# Fitting an antibody to UPF0235 protein A3J41_02110

How does an antibody hold a surface that is partly greasy and partly charged? Our site, on the bacterial UPF0235 protein A3J41_02110, mixes hydrophobic strand residues with acidic and basic side chains and available backbone groups. A binder has to cover the former while finding partners for the latter. Every structure here is a model, and each effect on binding comes from a calculation, not a laboratory measurement.

The target sequence: MALIIDLKVVTQSGKSMLVLDKSGMLKCFVKAAPEDGKANREVIQIIADCCKISKKQVEIIQGLTSRKKRLVIETEMNYEQLLCKLNGGVQKKIF

The starting antibody Fv: VH: QVQLQQSGAELVKPGASVKLSCTPSGFTYPYYVIQWVKQRPEQGLEWIGRIIIKVRNIKYDPKFQGKATITADTSSNTAYLQLSSLTSEDTAVYYCASSSISVNRSSGYLYWGQGTTVTVSS VL: DIEMTQSPSSLGVSVGEKVTMSCKSSQNLNDDNYDSNNLAWYQQKPGQSPKLLIYWLSSRASGVPDRFTGTGSGTDFTLTISSVKAEDLAVYYCQQVYGYVRTFGAGTKLELK

Predicted complex (target, then binder):
């Protein structure tokens, strides 16, 4: 199965990390310069590492040259579980 | 109401090709995720691959690359499975299974079509 | 490639009996920070297409009765039917959903005896 997520990329930052802001926007901070290939590869790596999945399971499908990107993630996690992994592993309680 | 309509049974000769279809309707979210599964007689289920129709994002089990080609018509939300160079090993029921997804949301539940029987006979 | 092994291949039961069936994966399906959730169970009745029964290890799909319970972790998983009904005669398949390539077990056939 798959999930589609949107995130905003902040290039040339001091860190490689994901943040979920108060508005519900996912921000991906990358050290790489804004050149397509470098920042995009770092985004994919950060997502794959957080989710503990292969980079082949993470794909940018829109916004290759844009700060706002749309990704497909091959996973059976629900969206809340995905957000917990991307936000440092804190899982929301089961309903 | 959710429905998955698959194309009718196929009787084909070895070496030919066949193209099967799957049309979902009534799903909650705008992105249709359609998976193809093969079931040979007296054998279990084999996952072939899947497509996300609106974005034409396609994944295959490597064992089916070269045998199977997954395509779609986005205007009708119809997915296709083309099987090439048919042999007796391709005689099976082919199921589509579909869910729907949206950006930044959990996926819907997975539904199965009725299956399409392909018989490869010399 | 993740191999899924189901046992037994066939199981004879009486109506009202409690049954369990096993599914074992060739590699750990656990997520480091969660209970294992990378397993699904499907029910296929004679002459019908498969139906999703259990997803995320233990969550019942819509309309699935509470007599069906999925449990397990790591490499070892179990489907339990607390009191079998005649309508439960089917082949049951487990499926790993850890990677993008999905693999099914060979199935366990549930028969009345």
């Amino acid at each position: 199965m798959a999930l589609i997520i949107d995130l905003k990329v902040v290039t040339q930052s001091g860190k490689s990390m994901l943040v979920l802001d108060k508005s519900g926007m996912l921000k991906c901070f990358v050290k790489a310069a804004p050149e397509d290939g470098k920042a995009n590869r770092e985004v994919i790596q950060i997502i794959a590492d957080c989710c503990k999945i292969s980079k082949k399971q993470v794909e940018i499908i829109q916004g290759l040259t844009s700060r706002k990107k749309r990704l497909v993630i091959e996973t059976e996690m629900n969206y809340e579980q995905l957000l917990c992994k991307l936000n440092g592993g804190v899982q929301k309680k089961i309903f | 109401q959710v429905q998955l309509q698959q194309s009718g049974a196929e009787l084909v000769k070895p070496g030919a090709s066949v193209k099967l279809s799957c049309t979902p309707s009534g799903f909650t979210y705008p992105y249709y995720v359609i998976q193809w599964v093969k079931q040979r007689p007296e054998q279990g289920l084999e996952w072939i691959g899947r497509i996300i129709i609106k974005v034409r994002n396609i994944k295959y089990d490597p064992k089916f690359q070269g045998k199977a080609t997954i395509t779609a018509d986005t205007s009708s939300n119809t997915a296709y499975l083309q099987l090439s160079s048919l042999t007796s090993e391709d005689t099976a029921v082919y199921y589509c299974a579909s869910s729907s997804i949206s950006v930044n949301r959990s996926s819907g539940y997975l539904y199965w079509g009725q299956g399409t029987t392909v018989t490869v006979s010399s | 490639d993740i191999e899924m092994t189901q046992s037994p291949s066939s199981l004879g039961v009486s109506v009202g009996e409690k049954v369990t069936m096993s599914c074992k994966s060739s590699q750990n399906l656990n997520d480091d920070n969660y209970d294992s959730n990378n397993l699904a169970w499907y029910q296929q009745k004679p002459g019908q297409s498969p139906k999703l029964l259990i997803y995320w290890l233990s969550s019942r799909a819509s309309g699935v009765p509470d007599r069906f319970t999925g449990t397990g972790s790591g490499t070892d998983f179990t489907l339990t039917i607390s009191s079998v009904k005649a309508e439960d005669l089917a082949v049951y398949y487990c499926q790993q959903v850890y990677g993008y390539v999905r693999t099914f077990g060979a199935g366990t056939k549930l028969e009345l005896k």

Numbering runs sequentially along each chain. At the outset, heavy-chain CDR-H3 lies against the target strand around Ile4, CDR-H2 meets target Glu59, Ile61, Val72 and Glu74, and the light chain reaches target Lys52 and Glu76. We compare each variant with the reference, the best design so far.

## 1. Heavy-chain Y109K

We begin in CDR-H3, where Y109K is predicted to strengthen binding. Neither tyrosine nor lysine touches the target steadily, so the effect is presumably indirect. The pose shifts: light-chain Asn38 gains a hydrogen bond to the target Lys52 backbone, while heavy-chain Val103 leaves target Arg70. This variant becomes the reference.

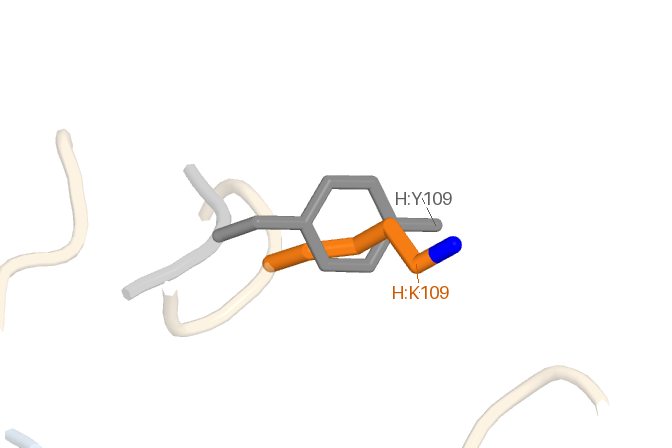
Heavy-chain Y109K, with the old side chain gray and the new one orange; target residues, blue in these close-ups, are too distant to appear here. These views use one predicted model apiece and draw its polar contacts as dashes; the text follows the consensus of the predictions, so the two can differ.

## 2. Heavy-chain R50K

R50K, in CDR-H2, is predicted to be neutral. Arginine forms a salt bridge with target Glu74, and lysine preserves it while also packing against that residue. Either positive side chain seems to serve, and we keep Arg50.

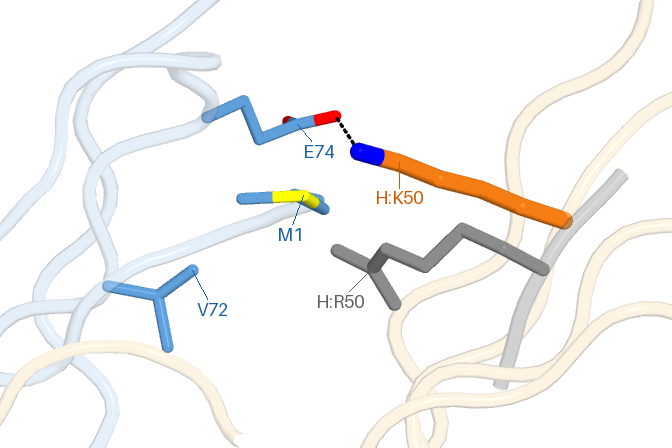
Heavy-chain R50K beside target Met1, Val72 and Glu74.

## 3. Heavy-chain S102V

With S102V in CDR-H3, predicted affinity holds steady. Serine only grazes target Ile4, and so does valine. Extra hydrophobic surface probably offers little where it cannot be buried. The reference stands.

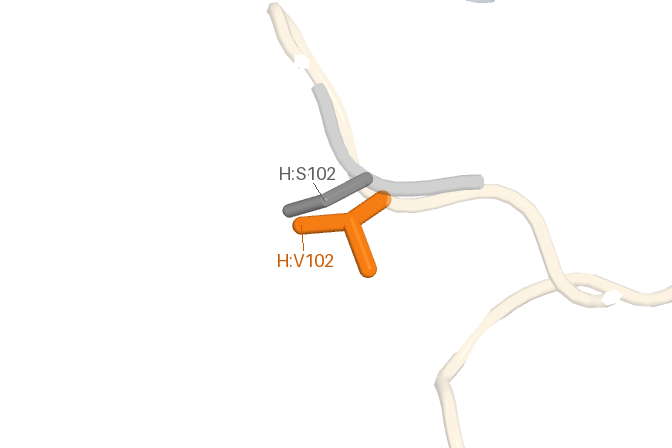
Heavy-chain S102V, with no target residue near enough to draw.

## 4. Heavy-chain I101P

One residue earlier, I101P is predicted to weaken binding. Isoleucine rests against target Leu3 and Ile4, whereas proline reaches only Ile4. Heavy-chain Tyr31 and Val55 also lose hydrophobic contacts. The compact ring may cover this strand less well, so Ile101 stays.

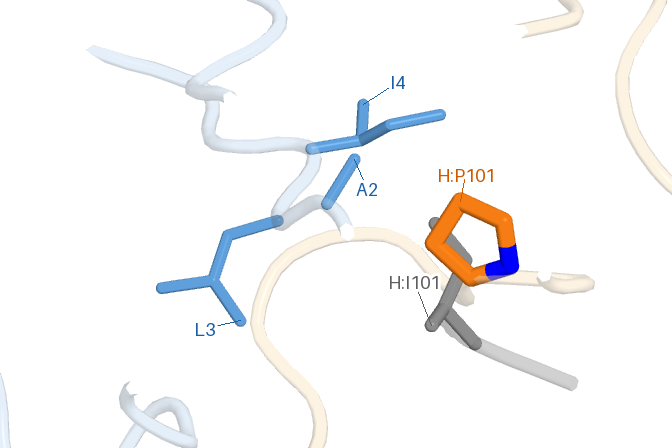
Heavy-chain I101P beside target Ala2, Leu3 and Ile4.

## 5. Light-chain Y98G

Y98G, in CDR-L3, leaves predicted affinity about where it was. Tyrosine lies against target Ile53 and Ser54, and glycine makes no lasting contact. Notice that a visible contact can apparently be dispensable. The reference is unchanged.

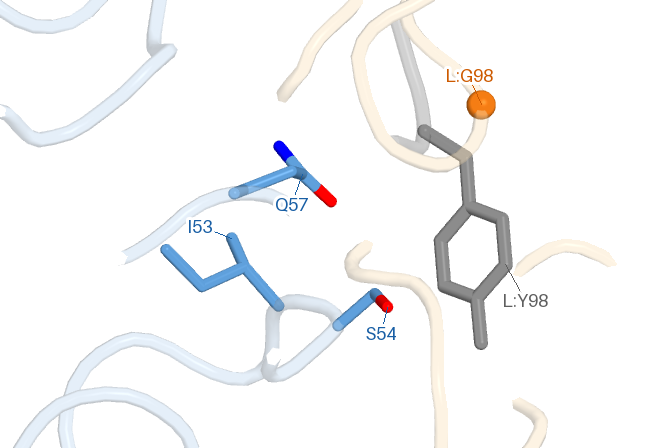
Light-chain Y98G beside target Ile53, Ser54 and Gln57.

## 6. Heavy-chain S106R

For S106R in CDR-H3, the predicted effect is negative. Serine sits lightly beside target Tyr79 and Glu80; arginine packs against Glu80 but forms no salt bridge. Perhaps it brings bulk and charge without adequate compensation, though the contacts do not settle this. We retain serine.

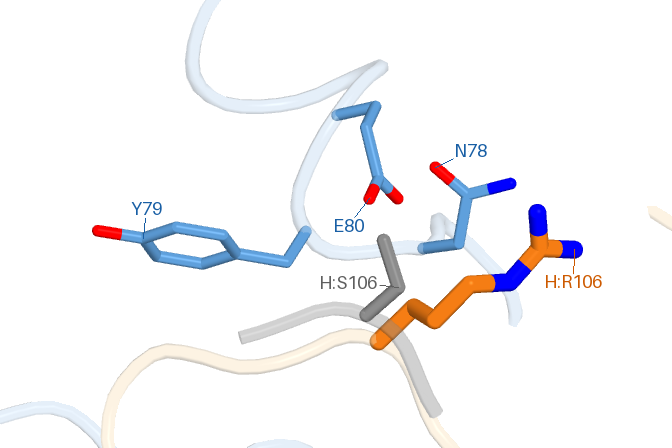
Heavy-chain S106R beside target Asn78, Tyr79 and Glu80.

## 7. Heavy-chain V103P + light-chain Y100N

Together, heavy-chain V103P + light-chain Y100N are predicted to improve binding. In CDR-H3, proline keeps valine's contacts with target Ile4 and Asp6 but gives up Ile5. In CDR-L3, tyrosine's packing on target Glu74 gives way to an asparagine hydrogen bond with the target Lys56 backbone. Heavy-chain Val33, Gln35 and Leu110 now gather around target Met1.

Proline may stiffen its loop, and asparagine may suit its polar surroundings, but we cannot divide the credit. Both enter the reference.

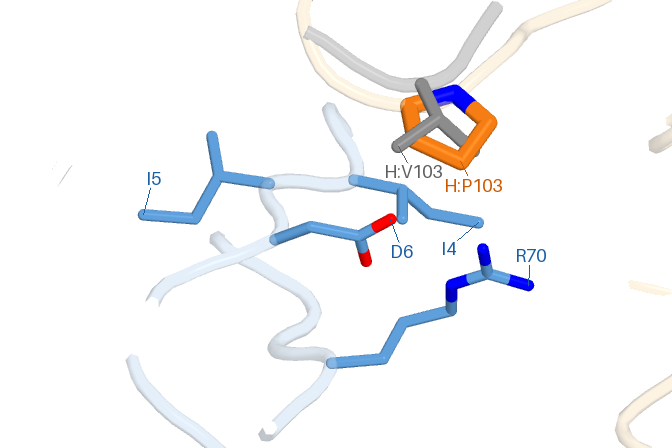
Heavy-chain V103P beside target Ile4, Ile5, Asp6 and Arg70.

## 8. Heavy-chain S99I

S99I, in CDR-H3, is predicted to be deleterious. Serine scarcely reaches target Met1, while isoleucine packs against it; elsewhere, light-chain Trp56 loses contact with target Glu76. One reading is that Met1 is already well surrounded and added bulk disturbs the fit. Ser99 remains.

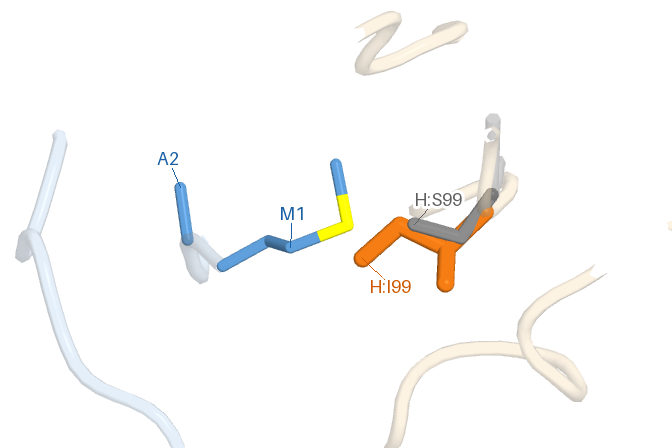
Heavy-chain S99I beside target Met1 and Ala2.

## 9. Light-chain W56L

Predicted affinity hardly moves with W56L in CDR-L2. Tryptophan covers target Glu76, Met77 and Gln81, and leucine still covers Glu76 and Met77. Nearby light-chain hydrogen bonds to target Asn78 and Gln81 disappear, while light-chain Arg102 gains one to the target Met1 backbone. The large ring seems optional, but the reference keeps it.

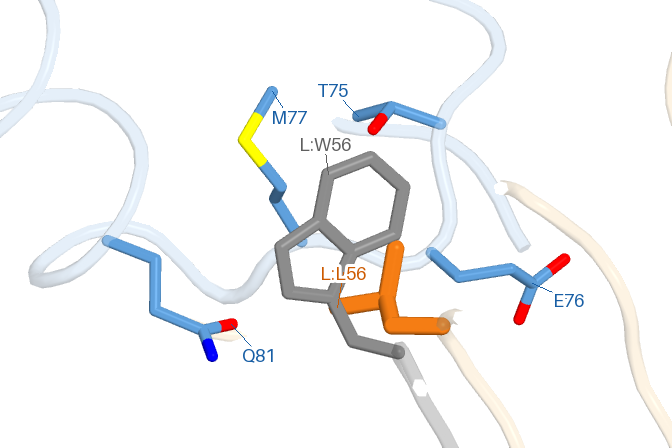
Light-chain W56L beside target Thr75, Glu76, Met77 and Gln81.

## 10. Heavy-chain V33Y + N104Y

With V33Y + N104Y, predicted affinity falls sharply. In CDR-H1, Tyr33 extends valine's contact with target Met1 to Ala2 and Glu74, hydrogen bonding to the latter. In CDR-H3, Asn104 pairs backbone to backbone with target Ile4, hydrogen bonds to the target Asp6 backbone and packs on target Tyr79. Tyr104 keeps only the packing.

Losing those bonds is a plausible cause, although this pair cannot isolate it. We take neither substitution forward.

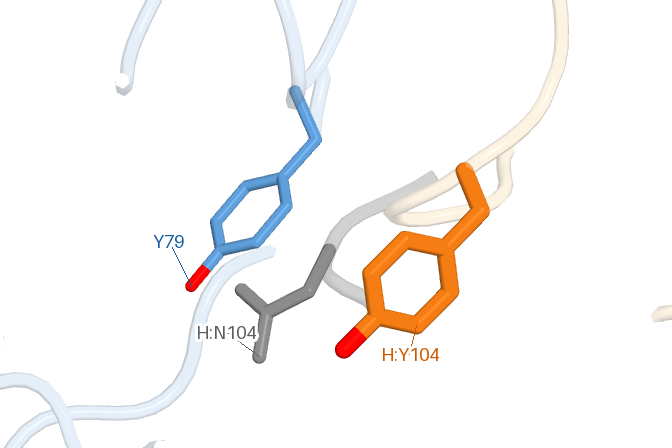
Heavy-chain N104Y beside target Tyr79, with the old binder laid onto the new pose.

## 11. Heavy-chain I101W + R105N

The CDR-H3 pair I101W + R105N is predicted to impair binding severely. Tryptophan keeps isoleucine's contact with target Ile4 but loses Leu3, and heavy-chain Val33 and Gln35 let go of target Met1. Position 105 only brushes target Leu3 and Tyr79, before and after. The ring may be too bulky, or the arginine may matter indirectly. The reference stands.

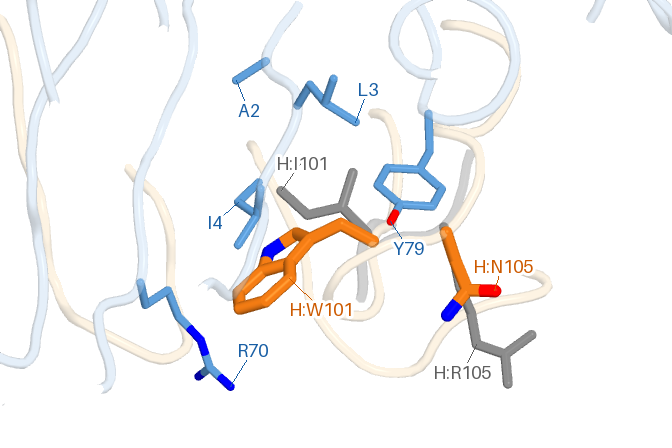
Heavy-chain I101W + R105N beside target Ala2, Leu3, Ile4, Arg70 and Tyr79.

## 12. Heavy-chain R50Y

R50Y is predicted to weaken binding greatly. Tyrosine hydrogen bonds to target Glu74 and the target Met1 backbone, but the salt bridge is gone. The pose shifts, and CDR-H2 loses its hold on target Glu59, Ile61 and Val72. Since lysine was tolerated, we can infer that this site prefers a flexible, positive side chain. Arg50 stays.

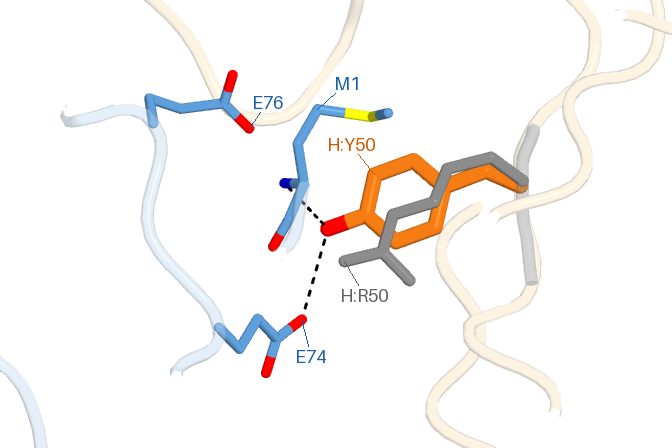
Heavy-chain R50Y beside target Met1, Glu74 and Glu76, with the old binder laid onto the new pose.

## 13. Heavy-chain N104Y

On its own, N104Y has a strongly negative predicted effect. Tyrosine packs against target Asp6 and Tyr79, but asparagine's bonds to the strand backbone vanish. The pose moves, and heavy-chain Ser106 loses its hydrogen bond to the target Tyr79 backbone. So this substitution suffices for a large predicted loss without V33Y, and we keep asparagine.

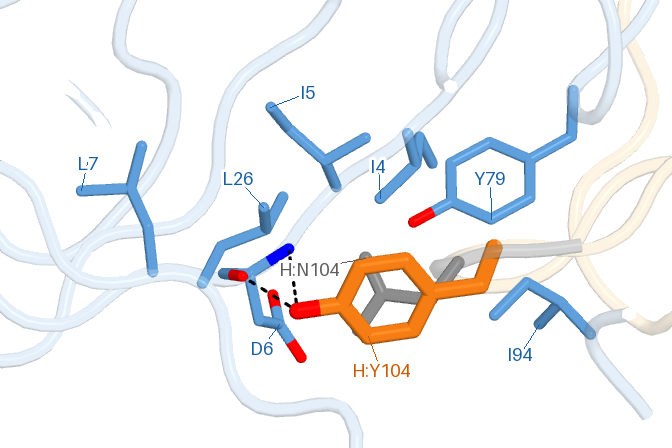
Heavy-chain N104Y beside target Ile4, Ile5, Asp6, Leu7, Leu26, Tyr79 and Ile94.

## 14. Heavy-chain I101L

With I101L, predicted affinity rises. The side chain trades target Leu3 for Ala2 while staying on Ile4. Heavy-chain Pro103 now reaches target Arg70, Ser106 reaches target Asn78, and Lys59 hydrogen bonds to the target Lys56 backbone. Leucine is isoleucine's size but branches farther from the backbone, which may let the loop settle better. This is our new reference.

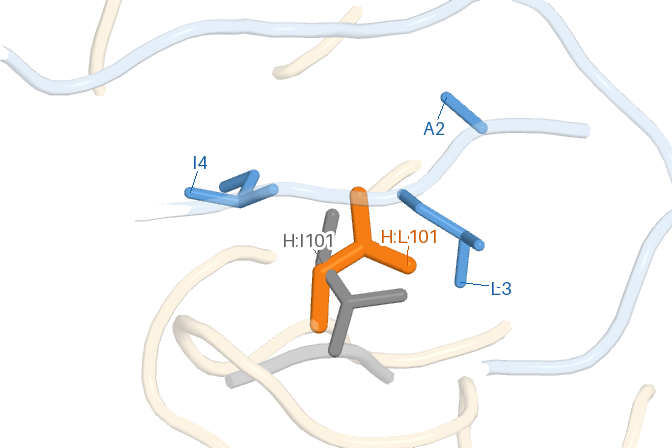
Heavy-chain I101L beside target Ala2, Leu3 and Ile4.

## 15. Heavy-chain N104D + light-chain Y55G

Heavy-chain N104D + light-chain Y55G is predicted to be highly deleterious. The model cannot place this variant reliably, so we can discuss only what is removed. Aspartate lacks the side-chain hydrogen-bond donor of Asn104 and brings negative charge near target Asp6. Glycine removes the framework tyrosine that hydrogen bonds to target Asn78. Either could matter, and neither is kept.

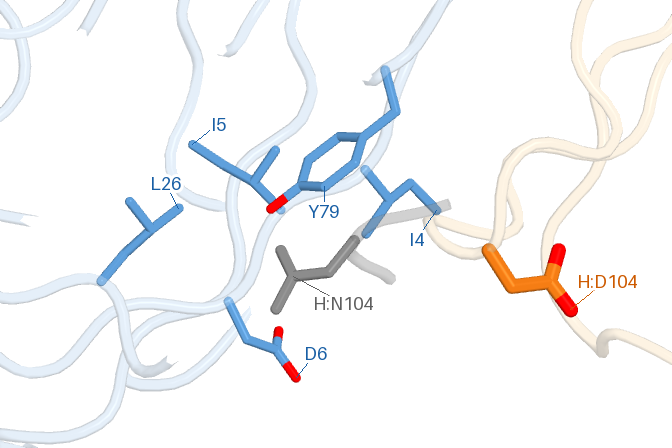
Heavy-chain N104D beside target Ile4, Ile5, Asp6, Leu26 and Tyr79, with the variant laid onto the earlier design's pose.

## 16. Heavy-chain L101M + R105L

Predicted affinity falls steeply for L101M + R105L. Methionine touches target Ala2 and Ile4, just as leucine does, and position 105 remains marginal. Heavy-chain Lys59 loses its backbone bond to target Lys56, and Ser106 leaves target Asn78, but this hardly explains so large a drop. Variant 11 also replaced Arg105, which suggests a role for it without isolating one. The reference holds.

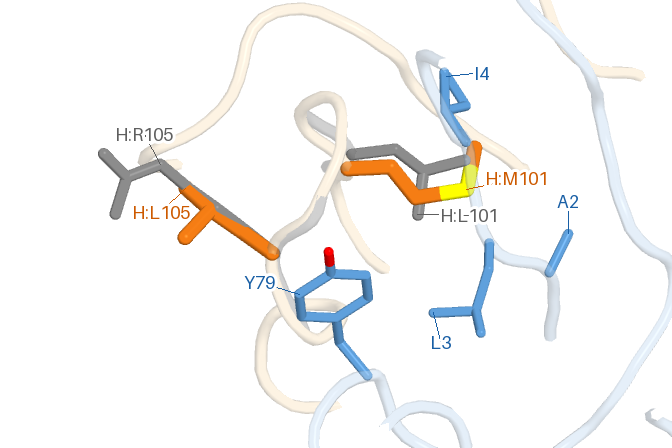
Heavy-chain L101M + R105L beside target Ala2, Leu3, Ile4 and Tyr79.

## 17. Heavy-chain Y31A + P103V

Y31A + P103V is predicted to impair binding markedly, and yields no trustworthy pose. In the reference, CDR-H1 Tyr31 packs on target Ile4 and hydrogen bonds to target Arg70, while Pro103 touches both, along with target Asp6. Alanine removes the ring and hydroxyl. Valine served in earlier designs, so suspicion leans toward Y31A, though neither substitution is isolated. We adopt neither.

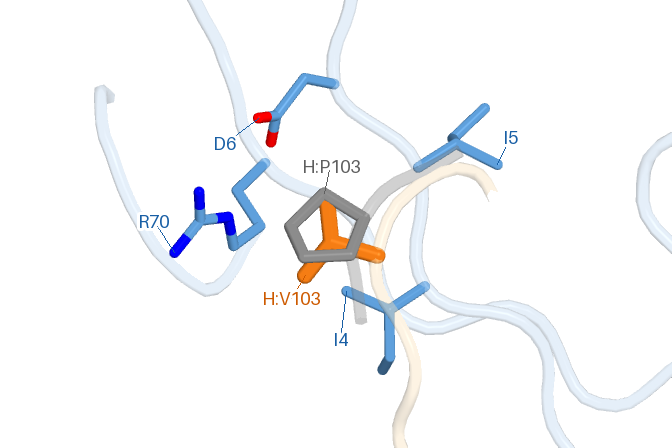
Heavy-chain P103V beside target Ile4, Ile5, Asp6 and Arg70.

## 18. Heavy-chain N104G

For N104G, the predicted effect is strongly negative. Glycine makes no stable target contact, and the pose shifts. Even the backbone pairing with target Ile4 disappears, although glycine could in principle form it. With both tyrosine and glycine losing that pairing, asparagine's side chain probably holds the loop in position. We retain it.

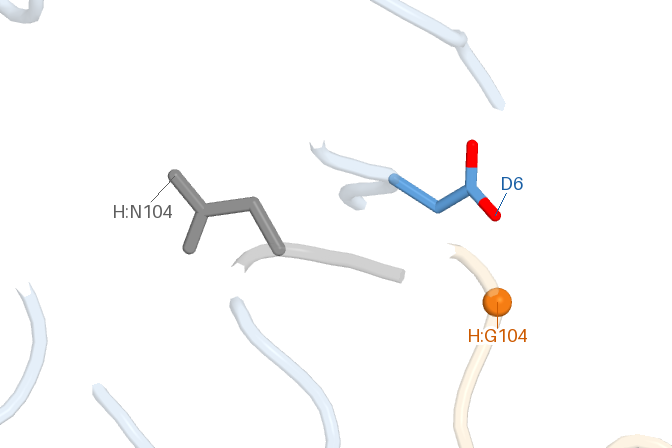
Heavy-chain N104G beside target Asp6, with the old binder laid onto the new pose.

## What this target asks of a binder

The best design overall is variant 14, carrying heavy-chain I101L + V103P + Y109K and light-chain Y100N. Its interface is modelled with confidence, and its predicted binding is far stronger than the starting antibody's.

Its sequence: VH: QVQLQQSGAELVKPGASVKLSCTPSGFTYPYYVIQWVKQRPEQGLEWIGRIIIKVRNIKYDPKFQGKATITADTSSNTAYLQLSSLTSEDTAVYYCASSSLSPNRSSGKLYWGQGTTVTVSS VL: DIEMTQSPSSLGVSVGEKVTMSCKSSQNLNDDNYDSNNLAWYQQKPGQSPKLLIYWLSSRASGVPDRFTGTGSGTDFTLTISSVKAEDLAVYYCQQVYGNVRTFGAGTKLELK

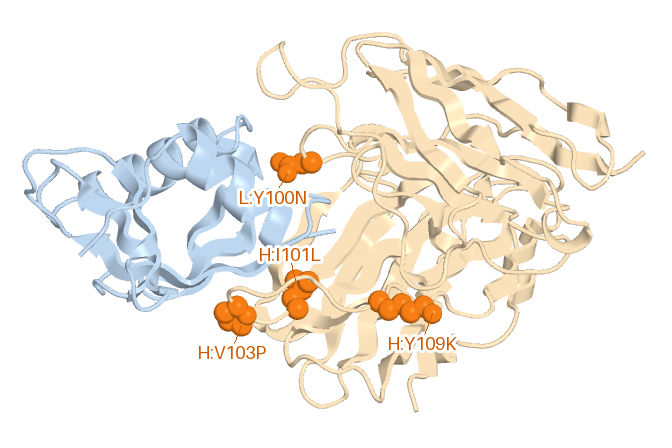
The final complex, with the target pale blue, the binder pale orange and side chains that differ from the start as orange spheres.

The predictions favor a close fit along the target's first strand. Heavy-chain position 104 wants asparagine, which bonds to the backbone at target Ile4 and Asp6. Position 101 prefers a medium aliphatic side chain, with leucine the best tried, and heavy-chain Tyr31 and Pro103 add cover over target Ile4 and Arg70.

Next, the predictions favor a positive charge at heavy-chain 50, facing target Glu74. Heavy-chain Lys59 and light-chain Arg102 also pair with target glutamates, though neither was varied. Light-chain Asn100, favored together with Pro103, offers a polar partner to the target backbone, while heavy-chain Lys109 appears to help indirectly.

Light-chain 56 and 98 and heavy-chain 102 tolerate the substitutions tried. The predictions argue against enlarging heavy-chain Ser99 or Ser106, putting proline at 101 or tyrosine at 50, and replacing Asn104; they also suggest caution with Arg105. Above all, they disfavor adding packing at the cost of the backbone hydrogen bonds and the salt bridge that seem to hold this pose in place.